# How a two-helix minibinder fits a Planctomycetota nickel uptake protein

The starting design is a 67-residue minibinder, rich in lysine and arginine, that lays two helices against its target, a Planctomycetota protein annotated as a nickel uptake substrate-specific transmembrane region. All structures and outcomes here are computed rather than measured, so real binding may differ.

Target sequence: MPMRILLCLMLIAPLAGCGGSDNDLQRVTGKITLDGQPLPDAFVVFAPKESGTTSYGRTDAEGVYEMMFSDDEKGAWVGENVVRISTGDVSMGSSAGAKEKVPAVYNVSSTLTADVAATGTNEFDFDLKSDAGRIVESDLARDGDESP

Starting binder: SVRKRARRLRRFARNARRYIRRKRKEIKKIGSKKLRKKLRKKLRRKKKMYRYMYRYNLKRLLKKIAQ

This is the structural model for those sequences.
């Protein structure tokens, strides 16, 4: 789908005369390990349960990530977020030929959450286990549509 | 709320369009053909990621509206 599909949201007229600010975007960082070792070049998604728009991040060589709402705007939204972590999703920016190292319970059927606070420090570390379940080669762009 | 989800999705889409347009302009100014090709490939992957994220969040918004 081209970026032009976003037109349906652009056609929505302002529904309220109130000029409220949406300041619930908070800085979020953390570290991800797999079997006790830093997990580099992993793609991280925070999907808010109550609001509707995801943030994303990518771990560095030390397994450290910072969440971005967009490339120009840092943060993740306040509230409970479902967290998905993958290493082999080419549609999400993984290198061609990169293998998925993370079990499905951490990405396509994730049980990970993070409760992003409106105040204070938002640091969420995830210690993943490669034996926690099946590792499924996935494309999160495709698998993100598999809502039961 | 539905309004909050819609406002945030519009903000995401606006930011994504702005970023893609800006990067296309920057890449055009690069003299090296090899580097332009590499950066255009990276930008196409970023655009696919933005399309995925928009579709995913739109589905979540539409589900909320249907409830």
């Amino acid at each position: 789908m081209p970026m032009r599909i976003l037109l349906c949201l652009m056609l929505i007229a302002p529904l309220a005369g109130c000029g409220g600010s949406d300041n619930d975007l908070q800085r979020v960082t953390g570290k991800i390990t797999l079997d006790g070792q830093p997990l580099p070049d992993a793609f991280v998604v925070f999907a808010p349960k109550e609001s509707g728009t995801t943030s994303y991040g990518r771990t560095d060589a030390e397994g450290v990530y910072e969440m971005m709402f967009s490339d120009d705007e840092k943060g993740a939204w306040v509230g409970e977020n479902v967290v998905r972590i993958s290493t082999g999703d080419v549609s999400m920016g993984s290198s061609a030929g990169a293998k998925e190292k993370v079990p499905a319970v951490y990405n396509v059927s994730s049980t990970l959450t993070a409760d992003v606070a409106a105040t204070g420090t938002n640091e969420f570390d995830f210690d993943l286990k490669s034996d926690a379940g099946r590792i499924v080669e996935s494309d999160l762009a495709r698998d993100g549509d598999e809502s039961p | 709320s539905v309004r909050k989800r819609a406002r945030r999705l519009r903000r995401f889409a606006r930011n994504a369009r702005r970023y893609i347009r800006r990067k296309r302009k920057e890449i055009k100014k690069i003299g090296s053909k090899k580097l332009r090709k590499k950066l255009r490939k990276k930008l196409r992957r970023k655009k696919k990621m933005y399309r995925y994220m928009y579709r995913y969040n739109l589905k979540r918004l539409l589900k909320k509206i249907a409830q």

Helix 1 runs from the target's K49–T53 loop to its acidic F69–E73 loop. Helix 2 crosses target T54 and Y56, with binder N57 and R60 hydrogen bonding to the target backbone. Each variant is made from, and compared with, the working design, meaning the best sequence so far.

## The two-helix binding face

Note on K63N: predicted binding stays put. Neither lysine nor asparagine keeps a steady target contact from this spot late in helix 2, which probably makes the charge dispensable. The working design retains K63.

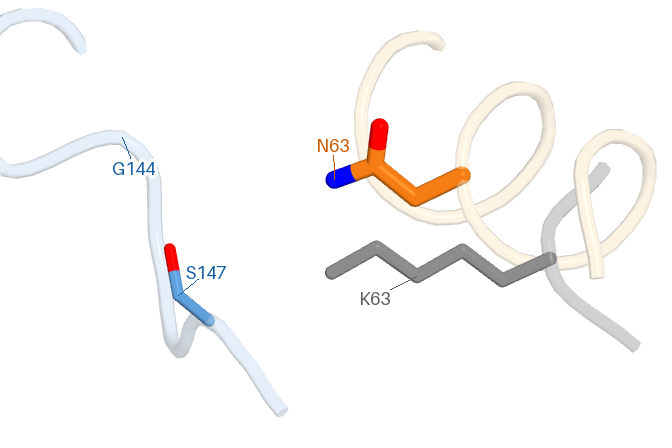
K63N near target G144 and S147, with the old side chain gray, the new one orange and target residues blue. In every panel, a dashed line is a polar contact in that particular model; some don't hold up in repeat predictions, and the text doesn't count them.

Binding-wise, the S1A/F12M/M53K variant is predicted to be severely impaired, with no reliable placement on the target. Binder S1 only grazes target E50, whereas F12 rests on target T53 and F69, and M53 on target T54 and Y56. Removing a ring and putting a charge in a packed site are both plausible costs.

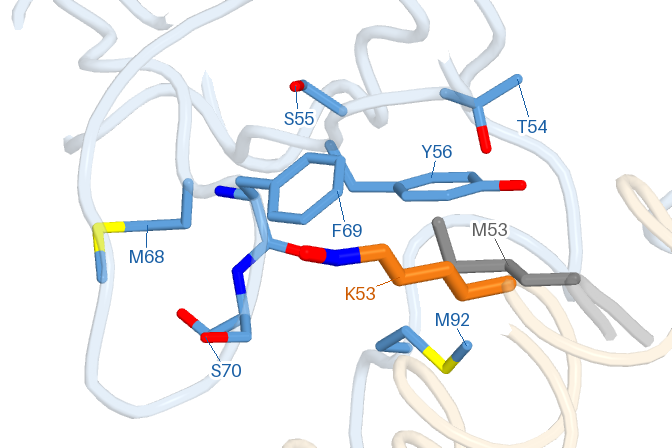
M53K with target T54, S55, Y56 and M92.

With R8K and Y52N in place, the binder is expected to fall far short of the working design. Binder R8 forms a salt bridge with target D24, hydrogen bonds to target S51 and leans on target W77. Binder Y52 covers target M92, L140 and A141 and bonds to the L140 backbone. The new contacts are uncertain, but asparagine seems too small to replace that ring.

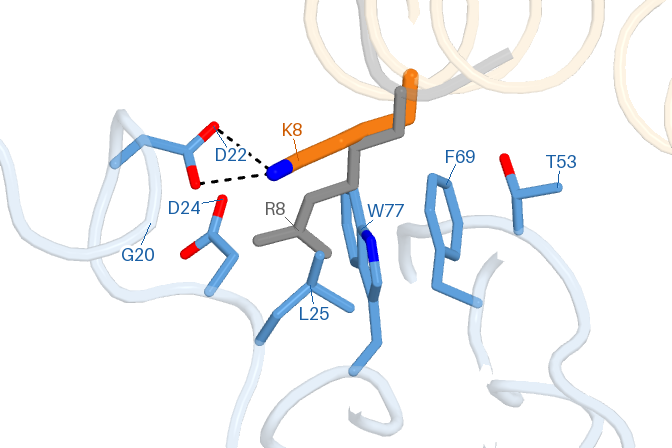
R8K with target D24, T53 and W77.

## Beside target T53 and W77

With R8S, L39A and N57D, the modelled binder grips the target about the same. Serine trades arginine's contacts for packing and a hydrogen bond at target T53, a seemingly even exchange. Binder position 39 stays off the interface, and D57 keeps asparagine's bonds to the side chain and backbone of target T54. Elsewhere, binder M53 gains target S55 while R60 loses its bond to target G52. Nothing is carried forward.

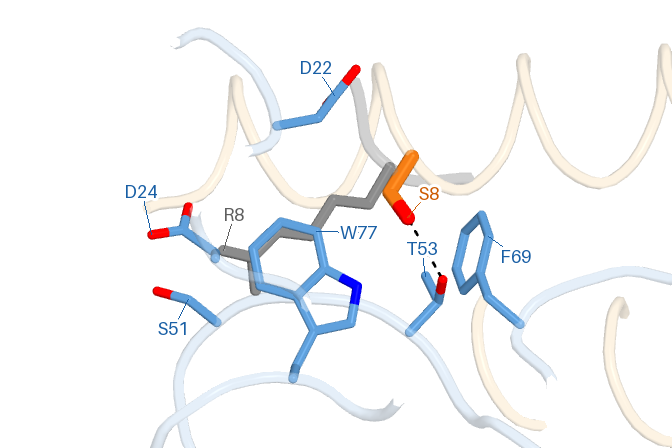
R8S with target D24, S51, T53 and W77.

Note on R8T with Y50F: computed binding holds level, and neither is kept. Threonine bonds to the side chain and backbone of target T53 and still touches target W77. Phenylalanine lacks the hydroxyl that links binder Y50 to target D71, so that bond is either expendable or offset by gains such as binder K4 reaching target W77.

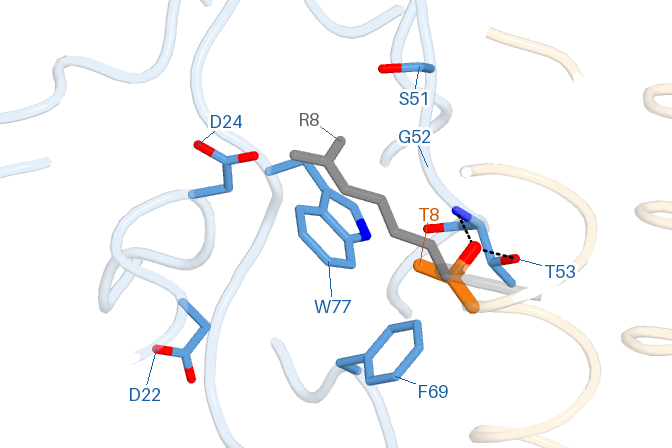
R8T with target S51, T53 and W77.

## The helix bodies and target Y56

Binding-wise, the R17P variant is heavily impaired in the prediction. Binder R17 has no lasting target contact, yet the complex loses its defined arrangement. Proline cannot donate a backbone hydrogen bond and likely disrupts helix 1.

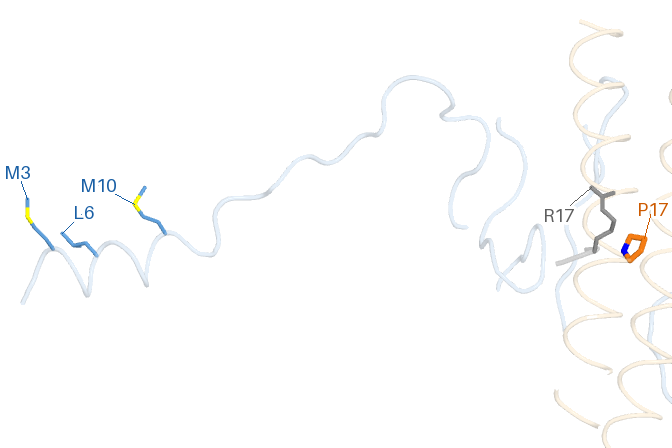
R17P with target M3, L6 and M10.

With R10M and K48I in place, the binder is predicted to underperform the working design, and its position becomes uncertain. Binder R10 makes no steady contact and K48 only brushes target S91, so contacts do not explain this. Losing positive charge against an acidic target might contribute.

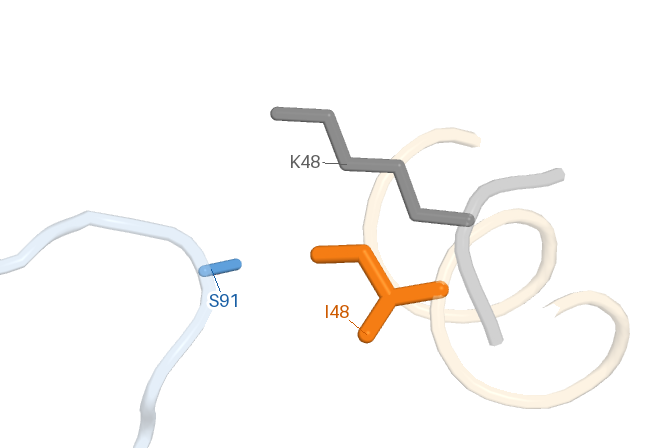
K48I beside target S91.

With R45L and M53Y, this binder is expected to grip far worse, and no clear docking emerges. Binder R45 has no regular partner, while M53 lies against target T54 and Y56. A rigid tyrosine may be too bulky there, though it is not tested alone.

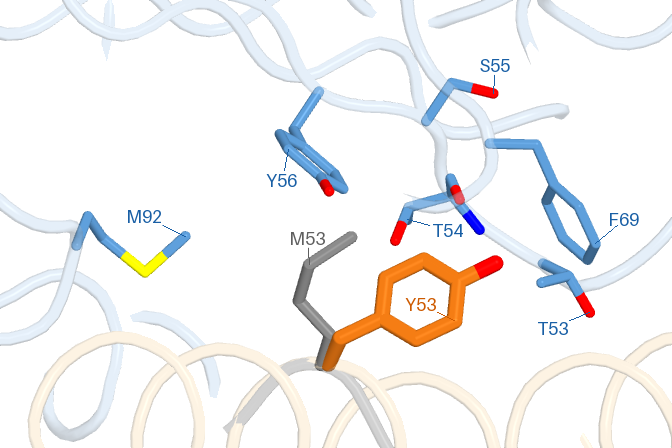
M53Y overlaid on the working design's pose, with target T54, Y56 and M92.

## The target's P48–G52 backbone and acidic loop

Note on Y19W with R60K: predicted binding drops sharply, leaving no trustworthy pose. Binder Y19 sits on target D71, and R60 lies over target A47 and G52 while bonding to the backbone of target P48 and G52. Lysine keeps the charge but may not bridge those carbonyls as arginine's broad tip does. Tryptophan could also crowd the acidic loop.

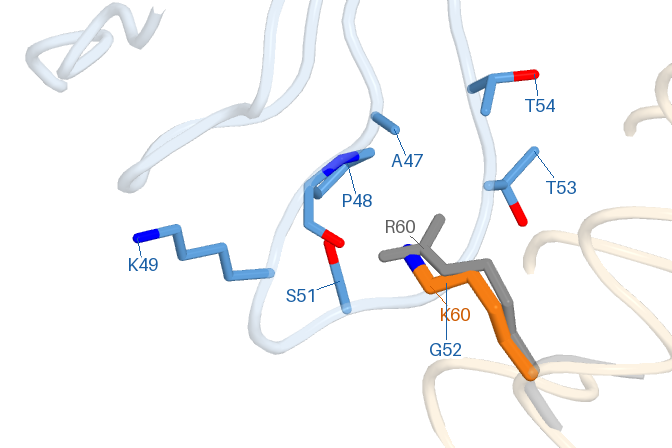
R60K overlaid on the working design's pose, with target A47, P48 and G52.

Binding-wise, the R8T/R60Y variant is modelled as impaired and cannot be placed confidently. Since threonine is tolerated alongside Y50F, suspicion falls on the loss of binder R60's bonds to the target backbone.

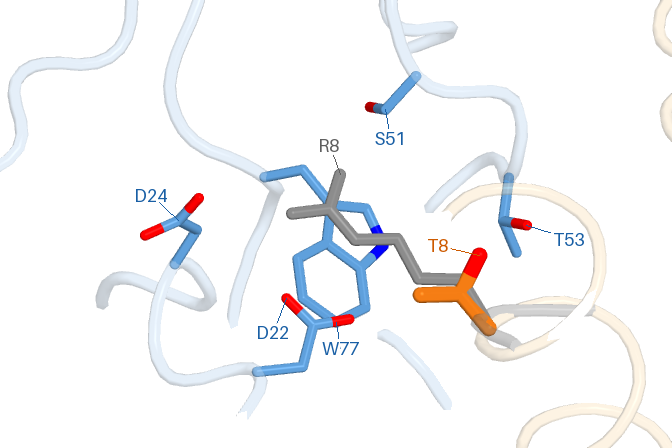
R8T overlaid on the working design's pose, with target D24, T53 and W77.

With K46N and Y50K in place, the binder is predicted to trail the working design badly, with its contacts unresolved. Both original residues hold target D71, K46 by a salt bridge and Y50 by a hydrogen bond. Moving the positive charge one helical turn apparently cannot make up for losing the original pairing and the aromatic ring.

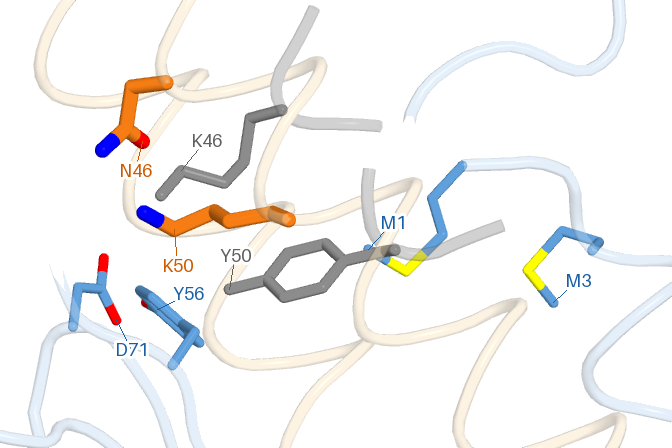
K46N and Y50K with target Y56 and D71.

With R8S, Y19R and Y56L, the computed grip is worse and the binding mode unclear. Serine has already been tolerated, so the likelier cost is the loss of one or both rings: binder Y19 on target D71, and binder Y56 on target T54.

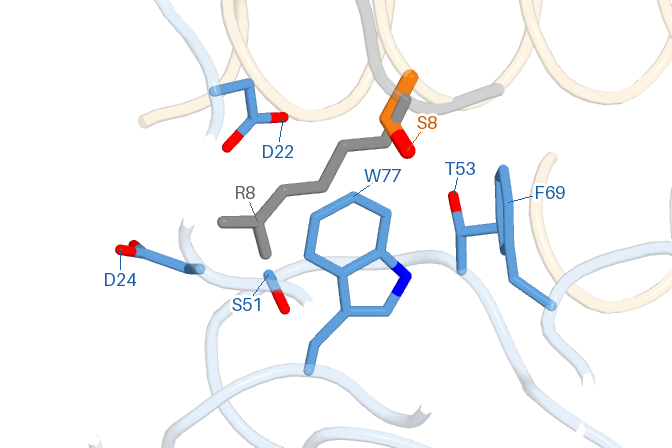
R8S overlaid on the working design's pose, with target S51, T53 and W77.

Note on Y52E with R60K: expected binding goes far down, and no dependable complex results. Glutamate puts a charge where binder Y52 covers the hydrophobic patch around target L140, while lysine again replaces the backbone-binding arginine. Either could be responsible.

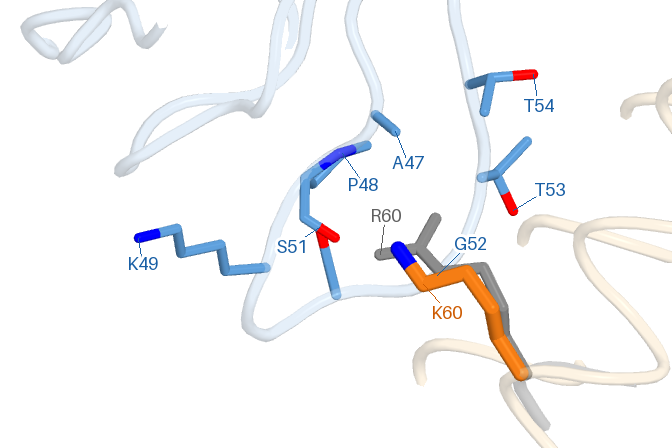
R60K overlaid on the working design's pose, with target P48, G52 and T54.

## Helix 1 along the target's K49–T53 loop

Binding-wise, the L9K variant is predicted to be greatly impaired, without a settled pose. Binder L9 bonds to target T53 through its backbone, which lysine could also do. The loss therefore suggests a packing role for the leucine side chain, perhaps within the binder itself.

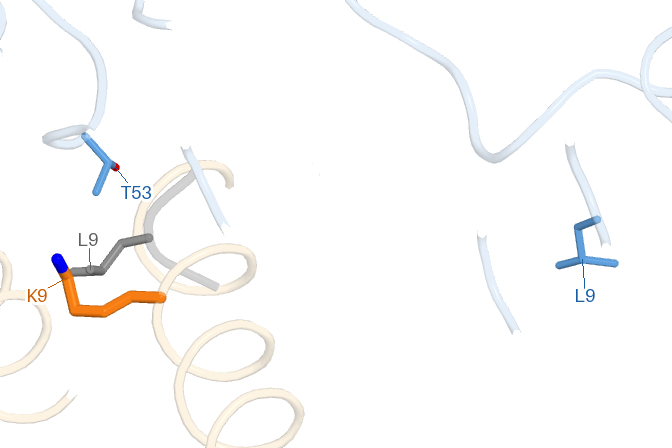
Binder L9K with target T53 and the target's own L9.

With R5K, F12N and R60N in place, the modelled binder falls well below the working design and has no clear footing. The substitutions alter binder R5, which bonds to the backbone of target K49 and E50, remove the ring on target F69, and shorten the side chain reaching target P48. Their effects cannot be separated, and the working design is still the starting sequence.

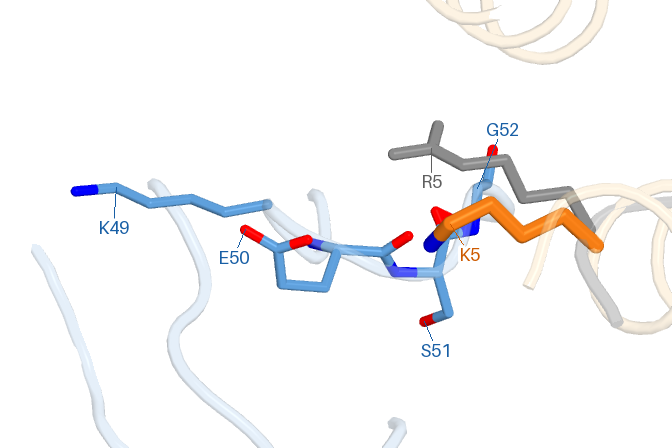
R5K overlaid on the working design's pose, with target K49, E50 and G52.

With R5M and R8S, this binder is predicted to grip better, and both join the working design. Methionine only skims target E50, G52 and T53, but serine nestles against target G52, T53 and W77, bonding to the T53 side chain and backbone. The pose shifts, so that the backbone of binder S1 bonds to target E50 and S51, and binder L9 packs against target T53. Replacing both long arginines may let the helix seat more snugly.

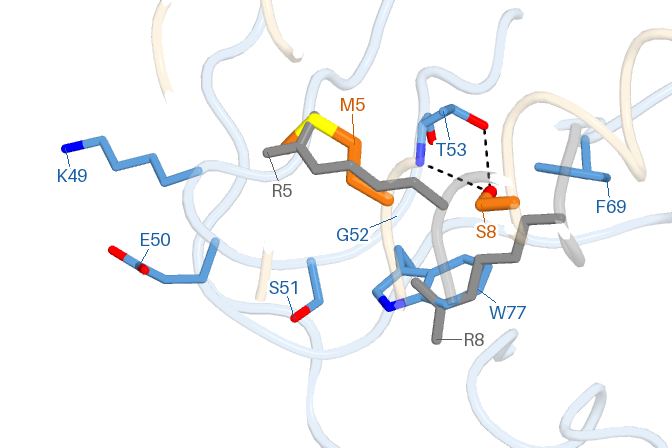
R5M and R8S with target E50, G52, T53 and W77.

## From target T54 to the F69–E73 loop

Note on N57D alone: predicted binding goes down, and it is not kept. Aspartate preserves the contacts with target T53 and T54, but binder S1 loses its backbone bond to target E50 and binder M53 loses touch with target M92. Local contacts do not explain the drop, though added negative charge may suit this acidic target poorly.

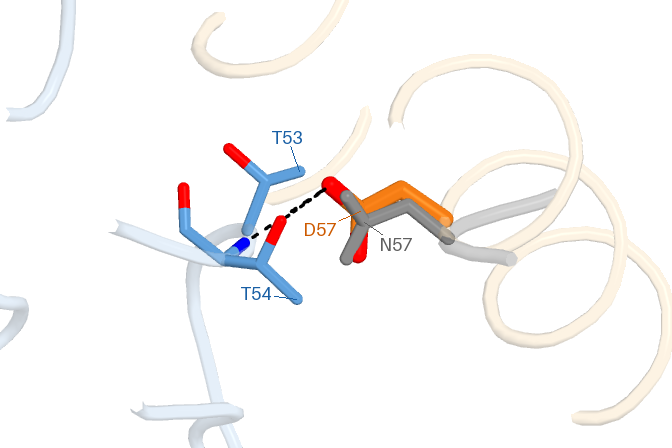
N57D with target T53 and T54.

Binding-wise, the R45Y/M53L/N57D variant is predicted to be improved, and it becomes the working design. Tyrosine just reaches target S91, leucine meets target V45 and Y56 where methionine meets target Y56 and M92, and aspartate keeps the bonds to target T54. In the shifted pose, binder Y52 gains target F43, and binder Y56 gains target V45 and A47. Meanwhile, binder S8 lets go of target W77 and the T53 backbone, and binder F12 leaves target F69. Since N57D alone is unfavorable, the benefit probably depends on one or both of its companions, perhaps through broader hydrophobic packing.

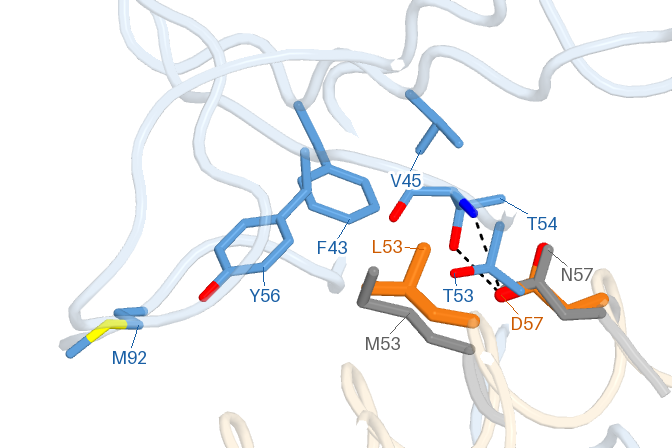
M53L and N57D with target F43, V45, T54 and Y56.

With N15Q in place, the binder is expected to outbind the working design, and the substitution is kept. In the working design, N15 merely grazes target S70 and E73. Glutamine, one methylene longer, hydrogen bonds to both and packs against target F69 and S70, so reach is the likely explanation. The pose shifts again: binder S8 regains target W77 and binder F12 regains target F69, while binder Y52 leaves target F43 and binder L53 and Y56 leave target V45.

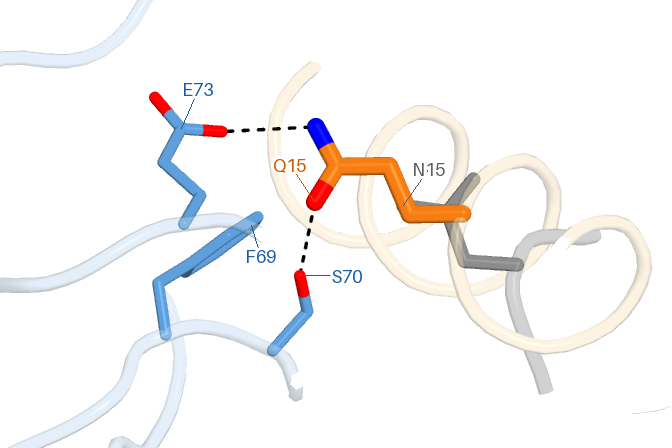
N15Q with target F69, S70 and E73.

## The whole interface

The best design carries R5M, R8S, N15Q, R45Y, M53L and N57D. It is predicted to bind far better than the start, with a confidently modelled interface.

Final binder: SVRKMARSLRRFARQARRYIRRKRKEIKKIGSKKLRKKLRKKLRYKKKMYRYLYRYDLKRLLKKIAQ

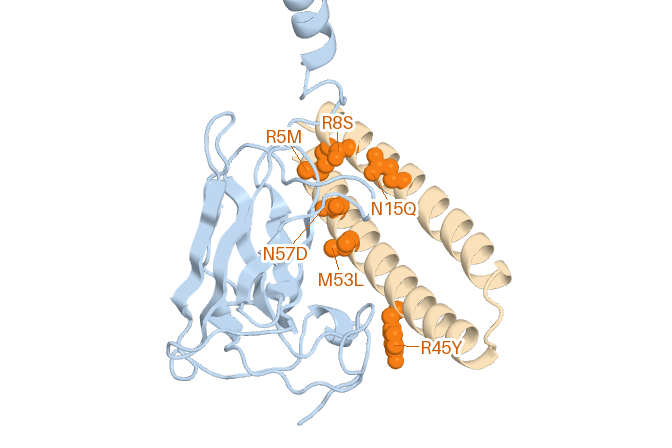
The final complex, with the target pale blue, the binder pale orange and side chains that differ from the start as orange spheres.

On helix 1, the predictions favor a small hydroxyl side chain at position 8 against target T53 and W77, paired with methionine at 5. They also favor leucine at 9 and glutamine at 15, which reaches target S70 and E73. The best design keeps F12 on target F69 and meets the target's acidic D71–E73 stretch with binder R11, R22, K46, Y19 and Y50.

On helix 2, they favor a medium-sized hydrophobic residue at 53 against target Y56, tyrosines at binder positions 52 and 56 by target L140 and T54, and arginine at 60 for the target P48 backbone. Binder Y45 ends up against target V90 and S91. Asparagine or aspartate at 57 can bond to target T54, with aspartate's value depending on context.

The predictions argue against proline within helix 1 and lysine at 9. With less certainty, because these substitutions come in groups, they also disfavor charge or a bulky ring at 53, replacing R60, changing K46 and Y50 together, and removing the binder's aromatic rings at 12 and 52.